A phenylalanine on one helix of the cell division protein ZapA sits in the middle of a largely nonpolar binding site, with acidic side chains toward the rim. ZapA is our target, and the binder is a 67-residue minibinder that meets it mainly through its second and third helices.

Target sequence: MNFPDMVQGENGLLIELRCNNTFNEQLFADITDYLNKHLSEWKTNGSIPVADAVSIFNLIDDLAGGNRFLSEKTALRVEDAALEIQDIISELEP

Starting binder: ELYDKYVGDPNAGPMILIRELIKVLKQITAAREAGDAKLAAAKRQEIRGLKGALEVLEERNKAANSN

In silico complex, binder last:
């Protein structure tokens, strides 16, 4: 499963969250692992594949956007996840 | 710098937009720390604008590859 599919694919993190109100910990771990593995290359090159950038924007927008149908526990987990992604991608600053 | 590398790299523009996203996210944190919920919400709308710009770049890349 490629990175865009992990984020917004049919079985991806964001679809499972919006359709099933479920935060998939394994998919999130795979997402953060992918980001952590590519950050230094992207920073050094000053470039990122457009599909990966789109997926990062979708991830931030949907995790931080709030969903009042989530349980309190799941909503807190989602808020933590958004902050984790923000911290990870902050390494891309020059 | 006189090289045409940046014009030929379809992935340089997306990195610029990711770096702008990071700046906006920091501004959201600062607005929340100041207790300015309206400013934080306005900054989230800036994220949607950056996402729109990225979608334009994606469309341009597809059009360029179709020629």
């Amino acid at each position: 499963m490629n990175f865009p599919d992990m984020v917004q694919g049919e079985n991806g993190l964001l679809i499972e969250l919006r359709c099933n109100n479920t935060f998939n910990e394994q998919l999130f771990a795979d997402i953060t692992d992918y980001l952590n593995k590519h950050l230094s290359e992207w920073k050094t090159n000053g470039s990122i594949p457009v599909a990966d950038a789109v997926s990062i924007f979708n991830l931030i927008d949907d995790l931080a956007g709030g969903n009042r149908f989530l349980s309190e526990k799941t909503a807190l987990r989602v808020e933590d996840a958004a902050l984790e992604i923000q911290d990870i991608i902050s390494e891309l600053e020059p | 710098e006189l090289y045409d590398k940046y014009v030929g790299d379809p992935n340089a523009g997306p990195m610029i937009l990711i770096r702008e996203l990071i700046k906006v996210l920091k501004q959201i944190t600062a607005a929340r720390e100041a207790g300015d919920a309206k400013l934080a919400a306005a900054k989230r709308q800036e994220i949607r604008g950056l996402k729109g710009a990225l979608e334009v770049l994606e469309e341009r890349n597809k059009a360029a590859n179709s020629n």

All structures here are computed, and the effects on binding are predictions that no experiment has checked.

At the start, binder residues L17, I18, L21, L50, K51 and L54 surround that phenylalanine, target F57. Binder R48 and K51 form salt bridges with target D61. Each variant is made from, and compared with, the best design so far, which we call the incumbent.

## Position 58

Can you tell me whether binding gets worse or better with E58->I? Prediction: most likely neither.

The glutamate on binder helix 3 rests against target V50, and so does the isoleucine. A fully nonpolar side chain seems to add little at this contact, and the incumbent stays.

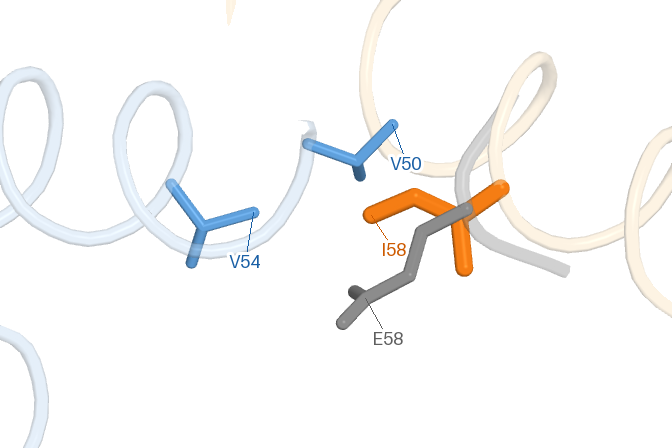
E58->I near target V50 and V54, with the old side chain in gray, the new one in orange and target residues in blue. Here and below, any dashes link polar atoms that lie close in one sampled model; only those that persist from model to model count as bonds in the text.

## Positions 44 and 51

Do R44->W and K51->V make this binder stickier to the target? Prediction: no, less sticky.

On helix 3, the arginine only grazes target A64, whereas tryptophan lies against I60 and A64. Valine keeps the lysine's contact with target F57 but gives up its hydrogen bond to N58 and its salt bridge with D61. Those polar losses plausibly outweigh the added surface, though the mutations are not tested separately.

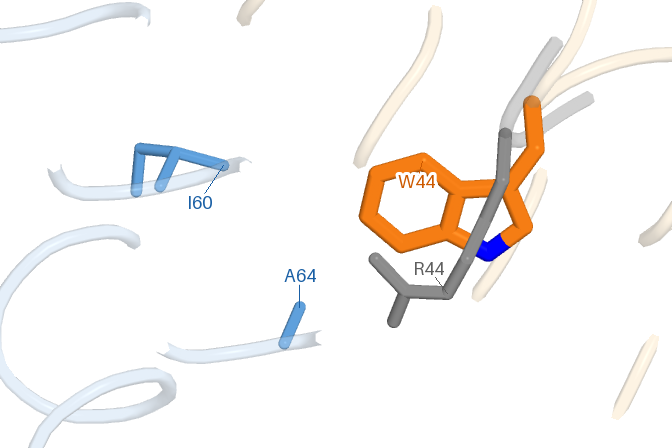
R44->W beside target I60 and A64.

## Positions 21 and 51

Is L21->F with K51->E an upgrade over the incumbent for binding? Prediction: no, it's a large downgrade.

Phenylalanine on helix 2 touches target F57 and I60, as leucine does. Glutamate still reaches F57, but it puts a negative charge beside target D61, where lysine offers a positive one. Repulsion in place of attraction is a likely cause, and the bulkier ring at binder position 21 may add to the cost.

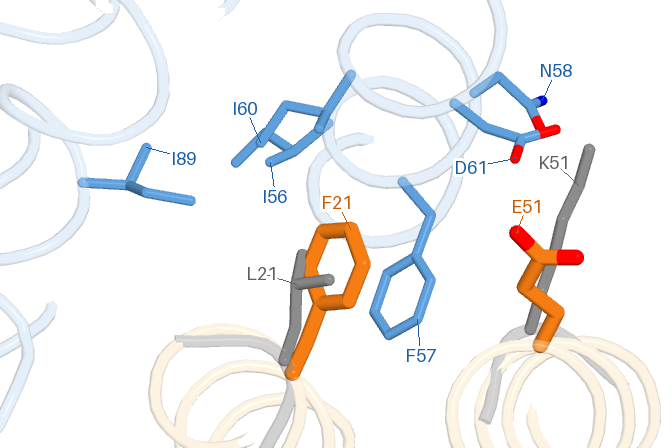
L21->F and K51->E among target residues including F57, N58, I60 and D61.

## Position 14

Does P14->I give this binder better affinity than the incumbent has? Prediction: no, about equal affinity.

Either residue, at the start of helix 2, leans on target V50. Farther along, binder K26 and T29 gain contacts with target Q86, and T29 also with L83, while binder M15 loses target L92. The exchange brings no clear benefit, so proline stays.

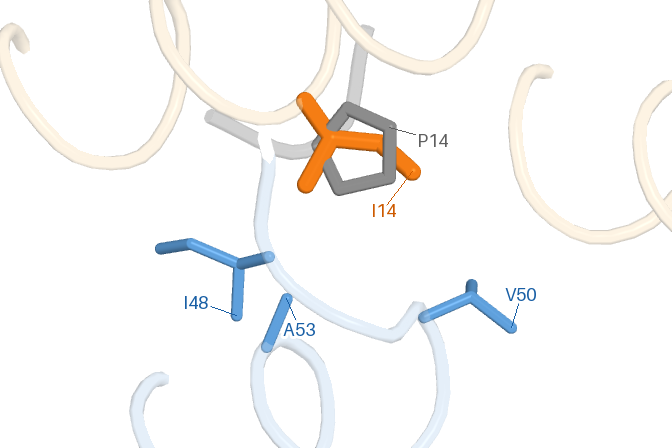
P14->I with target I48, V50 and A53.

## Position 9

Would the D9->E variant bind the target less well than the incumbent? Prediction: no, about as well.

This loop aspartate only brushes target S47, and the longer glutamate finds no lasting partner. With the charge preserved and so little contact at stake, there is probably little to gain or lose.

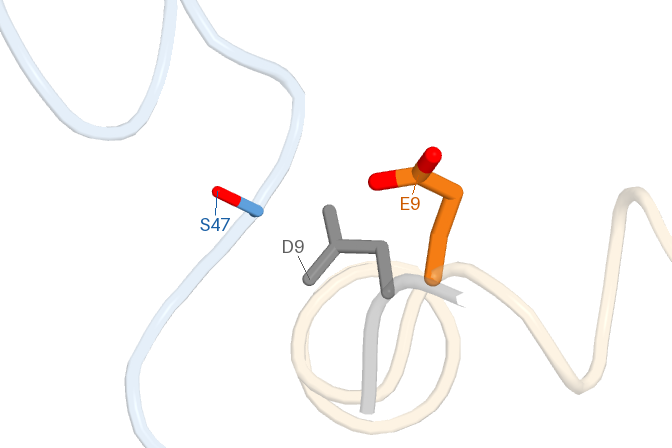
D9->E near target S47.

## Positions 14 and 25

How would you characterise the outcome of P14->W with L25->S? Prediction: greatly impaired binding.

Tryptophan keeps the contact with target V50. On helix 2, binder L25 lies against target I60 and Q86; serine hydrogen-bonds to Q86 but no longer reaches I60. Even with a further hydrogen bond from binder K26 to target S90, polar contacts appear to be a poor trade for nonpolar packing, perhaps because they must compete with water. The large tryptophan may share the blame.

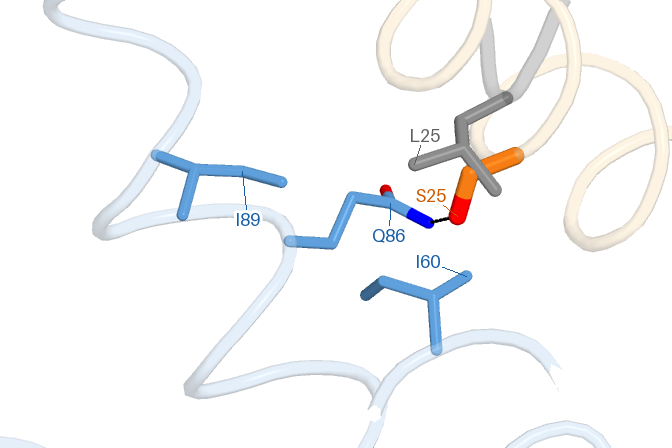
L25->S facing target I60, Q86 and I89.

## Positions 44 and 54

Does binding get worse or better with R44->F and L54->V? Prediction: better, most likely.

Where arginine hardly meets the target, phenylalanine settles against D61, A64 and G65. Alanine and glycine leave a shallow stretch of helix surface that a flat ring can cover. Valine keeps the leucine's target partners, A53, V54 and F57, while binder I47 gains contact with target I60 and binder K51 adds packing against D61. The ring looks the likelier contributor, but the mutations arrive together, and both enter the new incumbent.

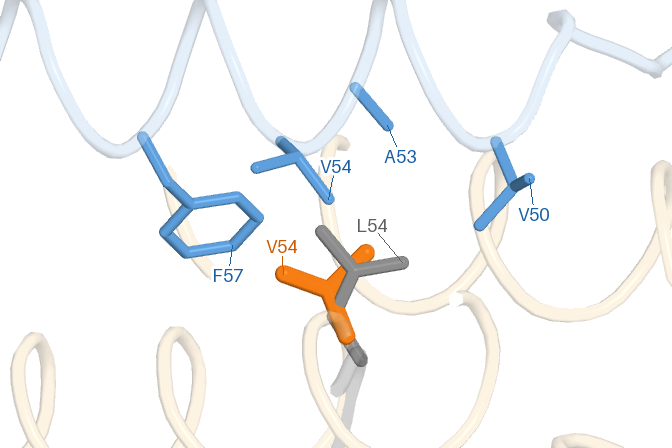
Binder L54->V opposite target V50, A53, V54 and F57.

## Positions 54 and 58

Do V54->A and E58->Q make the binder stickier? Prediction: no, about equally sticky.

Alanine keeps target F57 but lets go of target A53 and V54. Glutamine touches target V50 and V54 just as glutamate does, and binder N11 gains contact with target P49 and a hydrogen bond to the V50 backbone. A smaller residue at binder position 54 seems tolerated in this pairing, but neither mutation is kept.

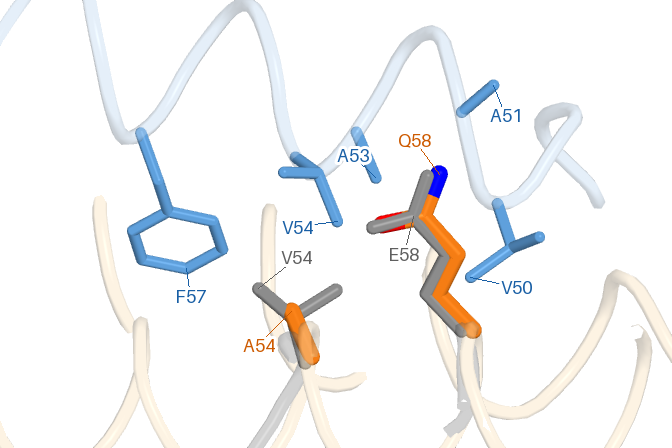
Binder V54->A and E58->Q with target residues including V50, A53, V54 and F57.

## Positions 25 and 61

Is L25->M with N61->V an upgrade for binding? Prediction: no, it's a sideways move.

Methionine reaches target I60 and Q86 as leucine does, preserving the nonpolar contact that serine lacks. On helix 3, valine takes over the asparagine's contact with target V50. Binder I47 slips away from target I60 at little apparent cost, and the incumbent stands.

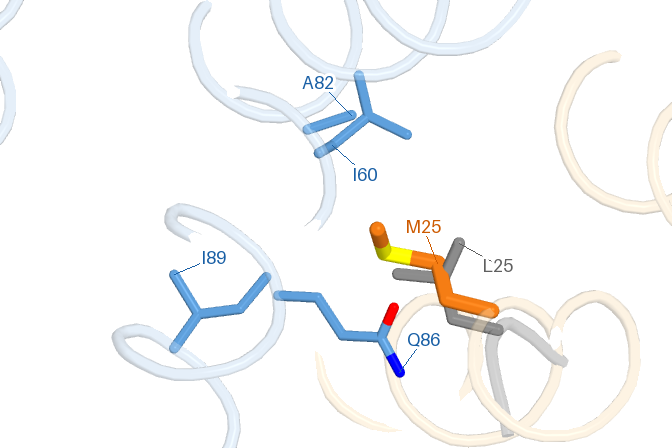
L25->M beside target I60, A82, Q86 and I89.

## Positions 21 and 44

Do L21->W and F44->W give better affinity than the incumbent has? Prediction: no, far poorer affinity.

Binder W21 adds target I56 and I89 to F57 and I60, but touching more residues need not mean fitting better, and so large a ring may crowd the centre of the interface. Meanwhile binder W44 keeps only target A64, losing D61 and G65, and binder I47 loses target I60. Either tryptophan could be responsible.

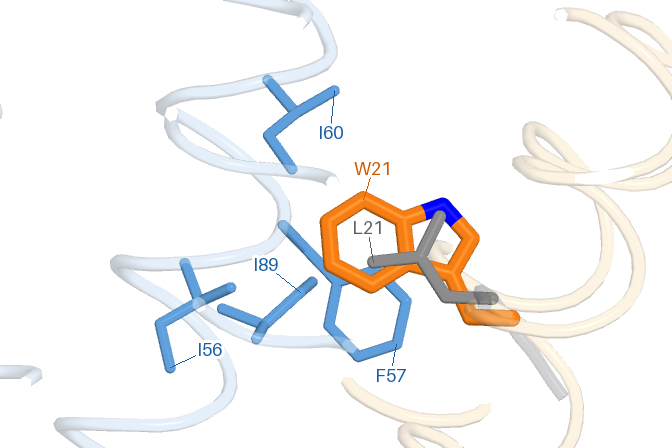
L21->W among target I56, F57, I60 and I89.

## Position 28

Would the I28->F variant bind less well than the incumbent? Prediction: no, it would bind better.

Isoleucine here on helix 2 has no stable contact with the target, and phenylalanine merely skims A64. The benefit may therefore be indirect: binder T29 gains a hydrogen bond to target Q86, binder R32 meets target E79, and binder N11 meets target P49, although binder I47 loses target I60. Perhaps the ring adjusts how the helix sits. F28 is carried forward.

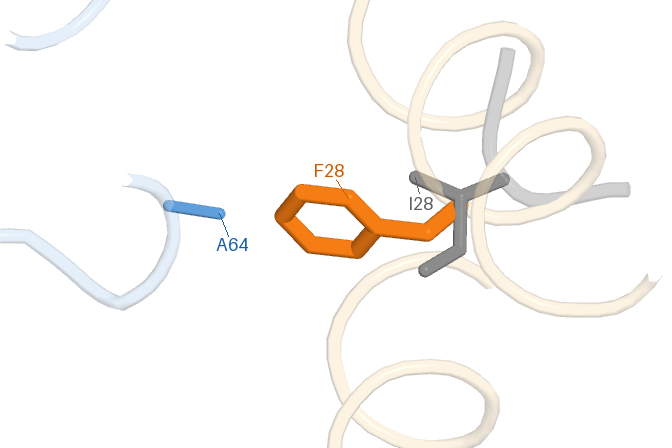
I28->F near target A64.

## Position 50

What is the binding outcome of L50->W? Prediction: severely impaired binding.

Both side chains on helix 3 touch target F57. With tryptophan, binder K26, I47 and R48 gain contacts, but binder N11 loses target I48 and P49, including a backbone hydrogen bond to I48. Extra bulk beside F57 may push the binder into a less favourable seat. Leucine stays.

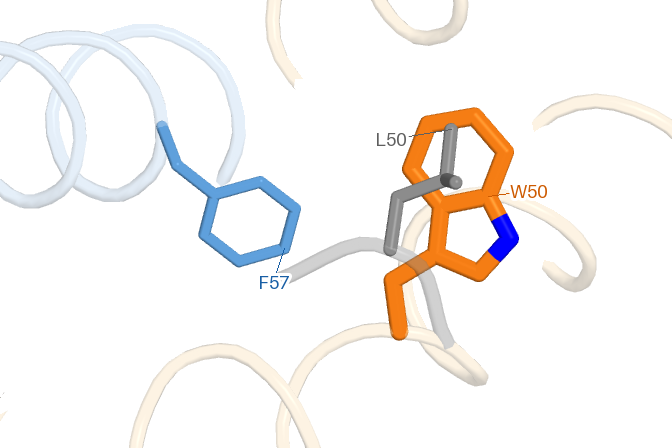
L50->W against target F57.

## Positions 1 and 13

Can you tell me whether binding gets worse or better with E1->N and G13->T? Prediction: better, most likely.

Both positions lie in binder loops, and neither holds a contact with the target before or after. Binder N11 even loses target I48 and P49, which suggests that its backbone hydrogen bond is dispensable. The contacts do not explain this gain. Both mutations join the incumbent.

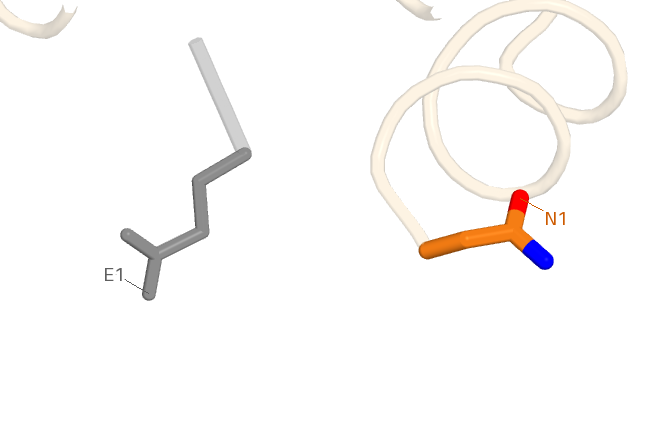
E1->N, with the old binder laid onto the new pose and no target residue close enough to draw.

## Positions 50 and 55

Do L50->M and E55->Y make this binder stickier? Prediction: no, less sticky.

Methionine maintains the contact with target F57. Also on helix 3, tyrosine replaces a glutamate that scarcely reaches target N58, hydrogen-bonding to that residue and resting on target V54. Binder K51 gains a hydrogen bond to N58 too. These apparent gains leave the result unexplained, although flexible methionine may fit F57 less snugly than leucine.

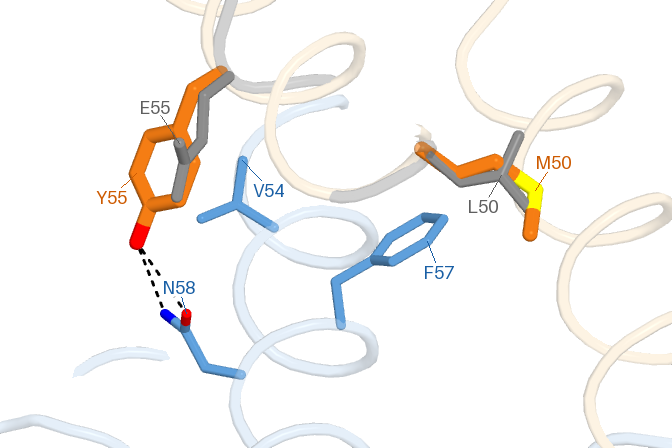
E55->Y and L50->M with target V54, F57 and N58.

## Positions 19 and 22

Is R19->E with I22->V an upgrade over the incumbent for binding? Prediction: no, it's a sideways move.

On helix 2, glutamate stays against target P94 but lacks the arginine's hydrogen bond to the L92 backbone. Valine retains the isoleucine's target partners, I89, S90 and E93. Binder I18 picks up target L92, while binder M15 loses target W42 and binder T29 loses target L83. This edge of the site seems forgiving, and the incumbent is unchanged.

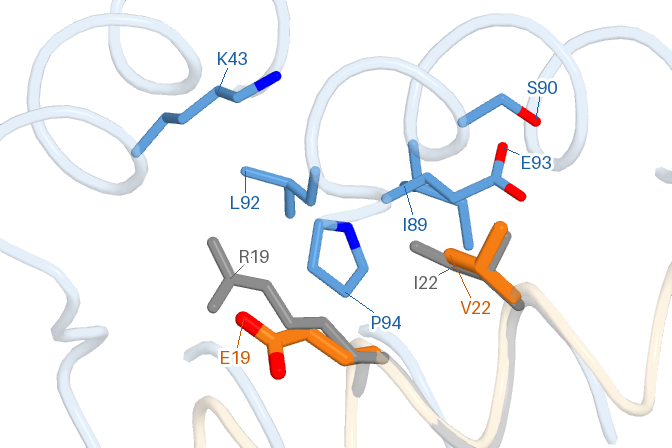
I22->V and R19->E near target residues including I89, S90, L92, E93 and P94.

## Positions 17 and 29

Do L17->F and T29->F give the binder better affinity? Prediction: no, poorer affinity.

Both sit on helix 2. Binder F17 touches target F57 as leucine does. Binder F29 spreads over target A82, L83 and Q86, but cannot make the threonine's hydrogen bond to Q86. That loss, or crowding beside F57, may account for the decline, despite new hydrogen bonds from binder K26 and K51.

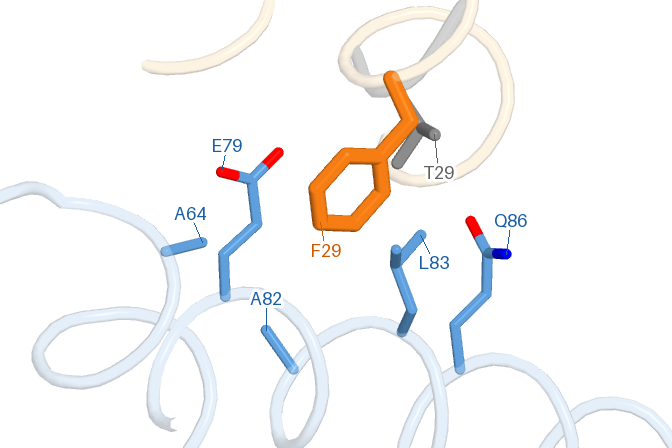
T29->F with target residues including A82, L83 and Q86.

## Positions 44 and 54 again

Would the variant with F44->P and V54->L bind less well than the incumbent? Prediction: yes, less well.

Proline abandons the ring's contacts with target D61, A64 and G65 and, lacking a backbone NH, may disturb helix 3. The salt bridges from binder R32 to target E79 and from binder R48 to target D61 also disappear. Leucine regains target A53, so proline is the more plausible culprit, though it is not tested alone.

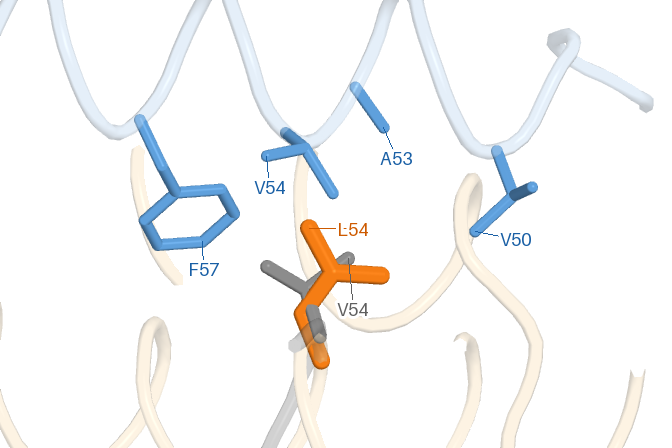
Binder V54->L opposite target V50, A53, V54 and F57.

## What ZapA asks of a binder

The best design carries E1->N, G13->T, I28->F, R44->F and L54->V. It is predicted to bind far better than the start, and its interface is modelled with confidence.

Final binder: NLYDKYVGDPNATPMILIRELIKVLKQFTAAREAGDAKLAAAKFQEIRGLKGAVEVLEERNKAANSN

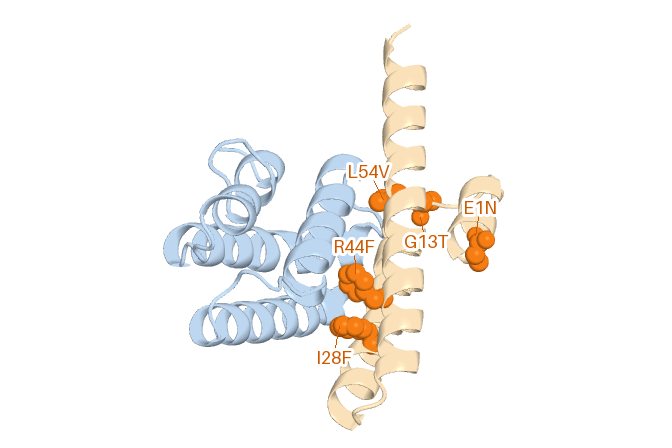
The whole final complex, with the target in pale blue, the binder in pale orange and side chains that differ from the start as orange spheres.

The predictions favor medium-sized aliphatic side chains around target F57 and I60, supplied by binder L17, I18, L21, L25 and L50. Methionine appears acceptable at binder position 25, and valine or alanine at 54. Beside this core, they favor positive charge toward target D61, from binder R48 and K51, and a phenylalanine at 44 lying over target A64 and G65. Phenylalanine at binder position 28 also helps, apparently indirectly, with nearby T29 and R32 engaging target Q86 and E79. Binder N1 and T13 are favored as a pair, for no evident structural reason, while the swaps tried near target V50 offer no predicted gain.

The variants predicted to bind worse put aromatic bulk at binder position 17, 21 or 50, remove the lysine at 51, place serine at 25 or tryptophan or proline at 44, or combine M50 with Y55. Most of these warnings come from paired mutations, and only L50->W stands alone. Together they suggest keeping the core closely fitted and the charges complementary, and adding aromatic surface toward the edge of the site near target A64.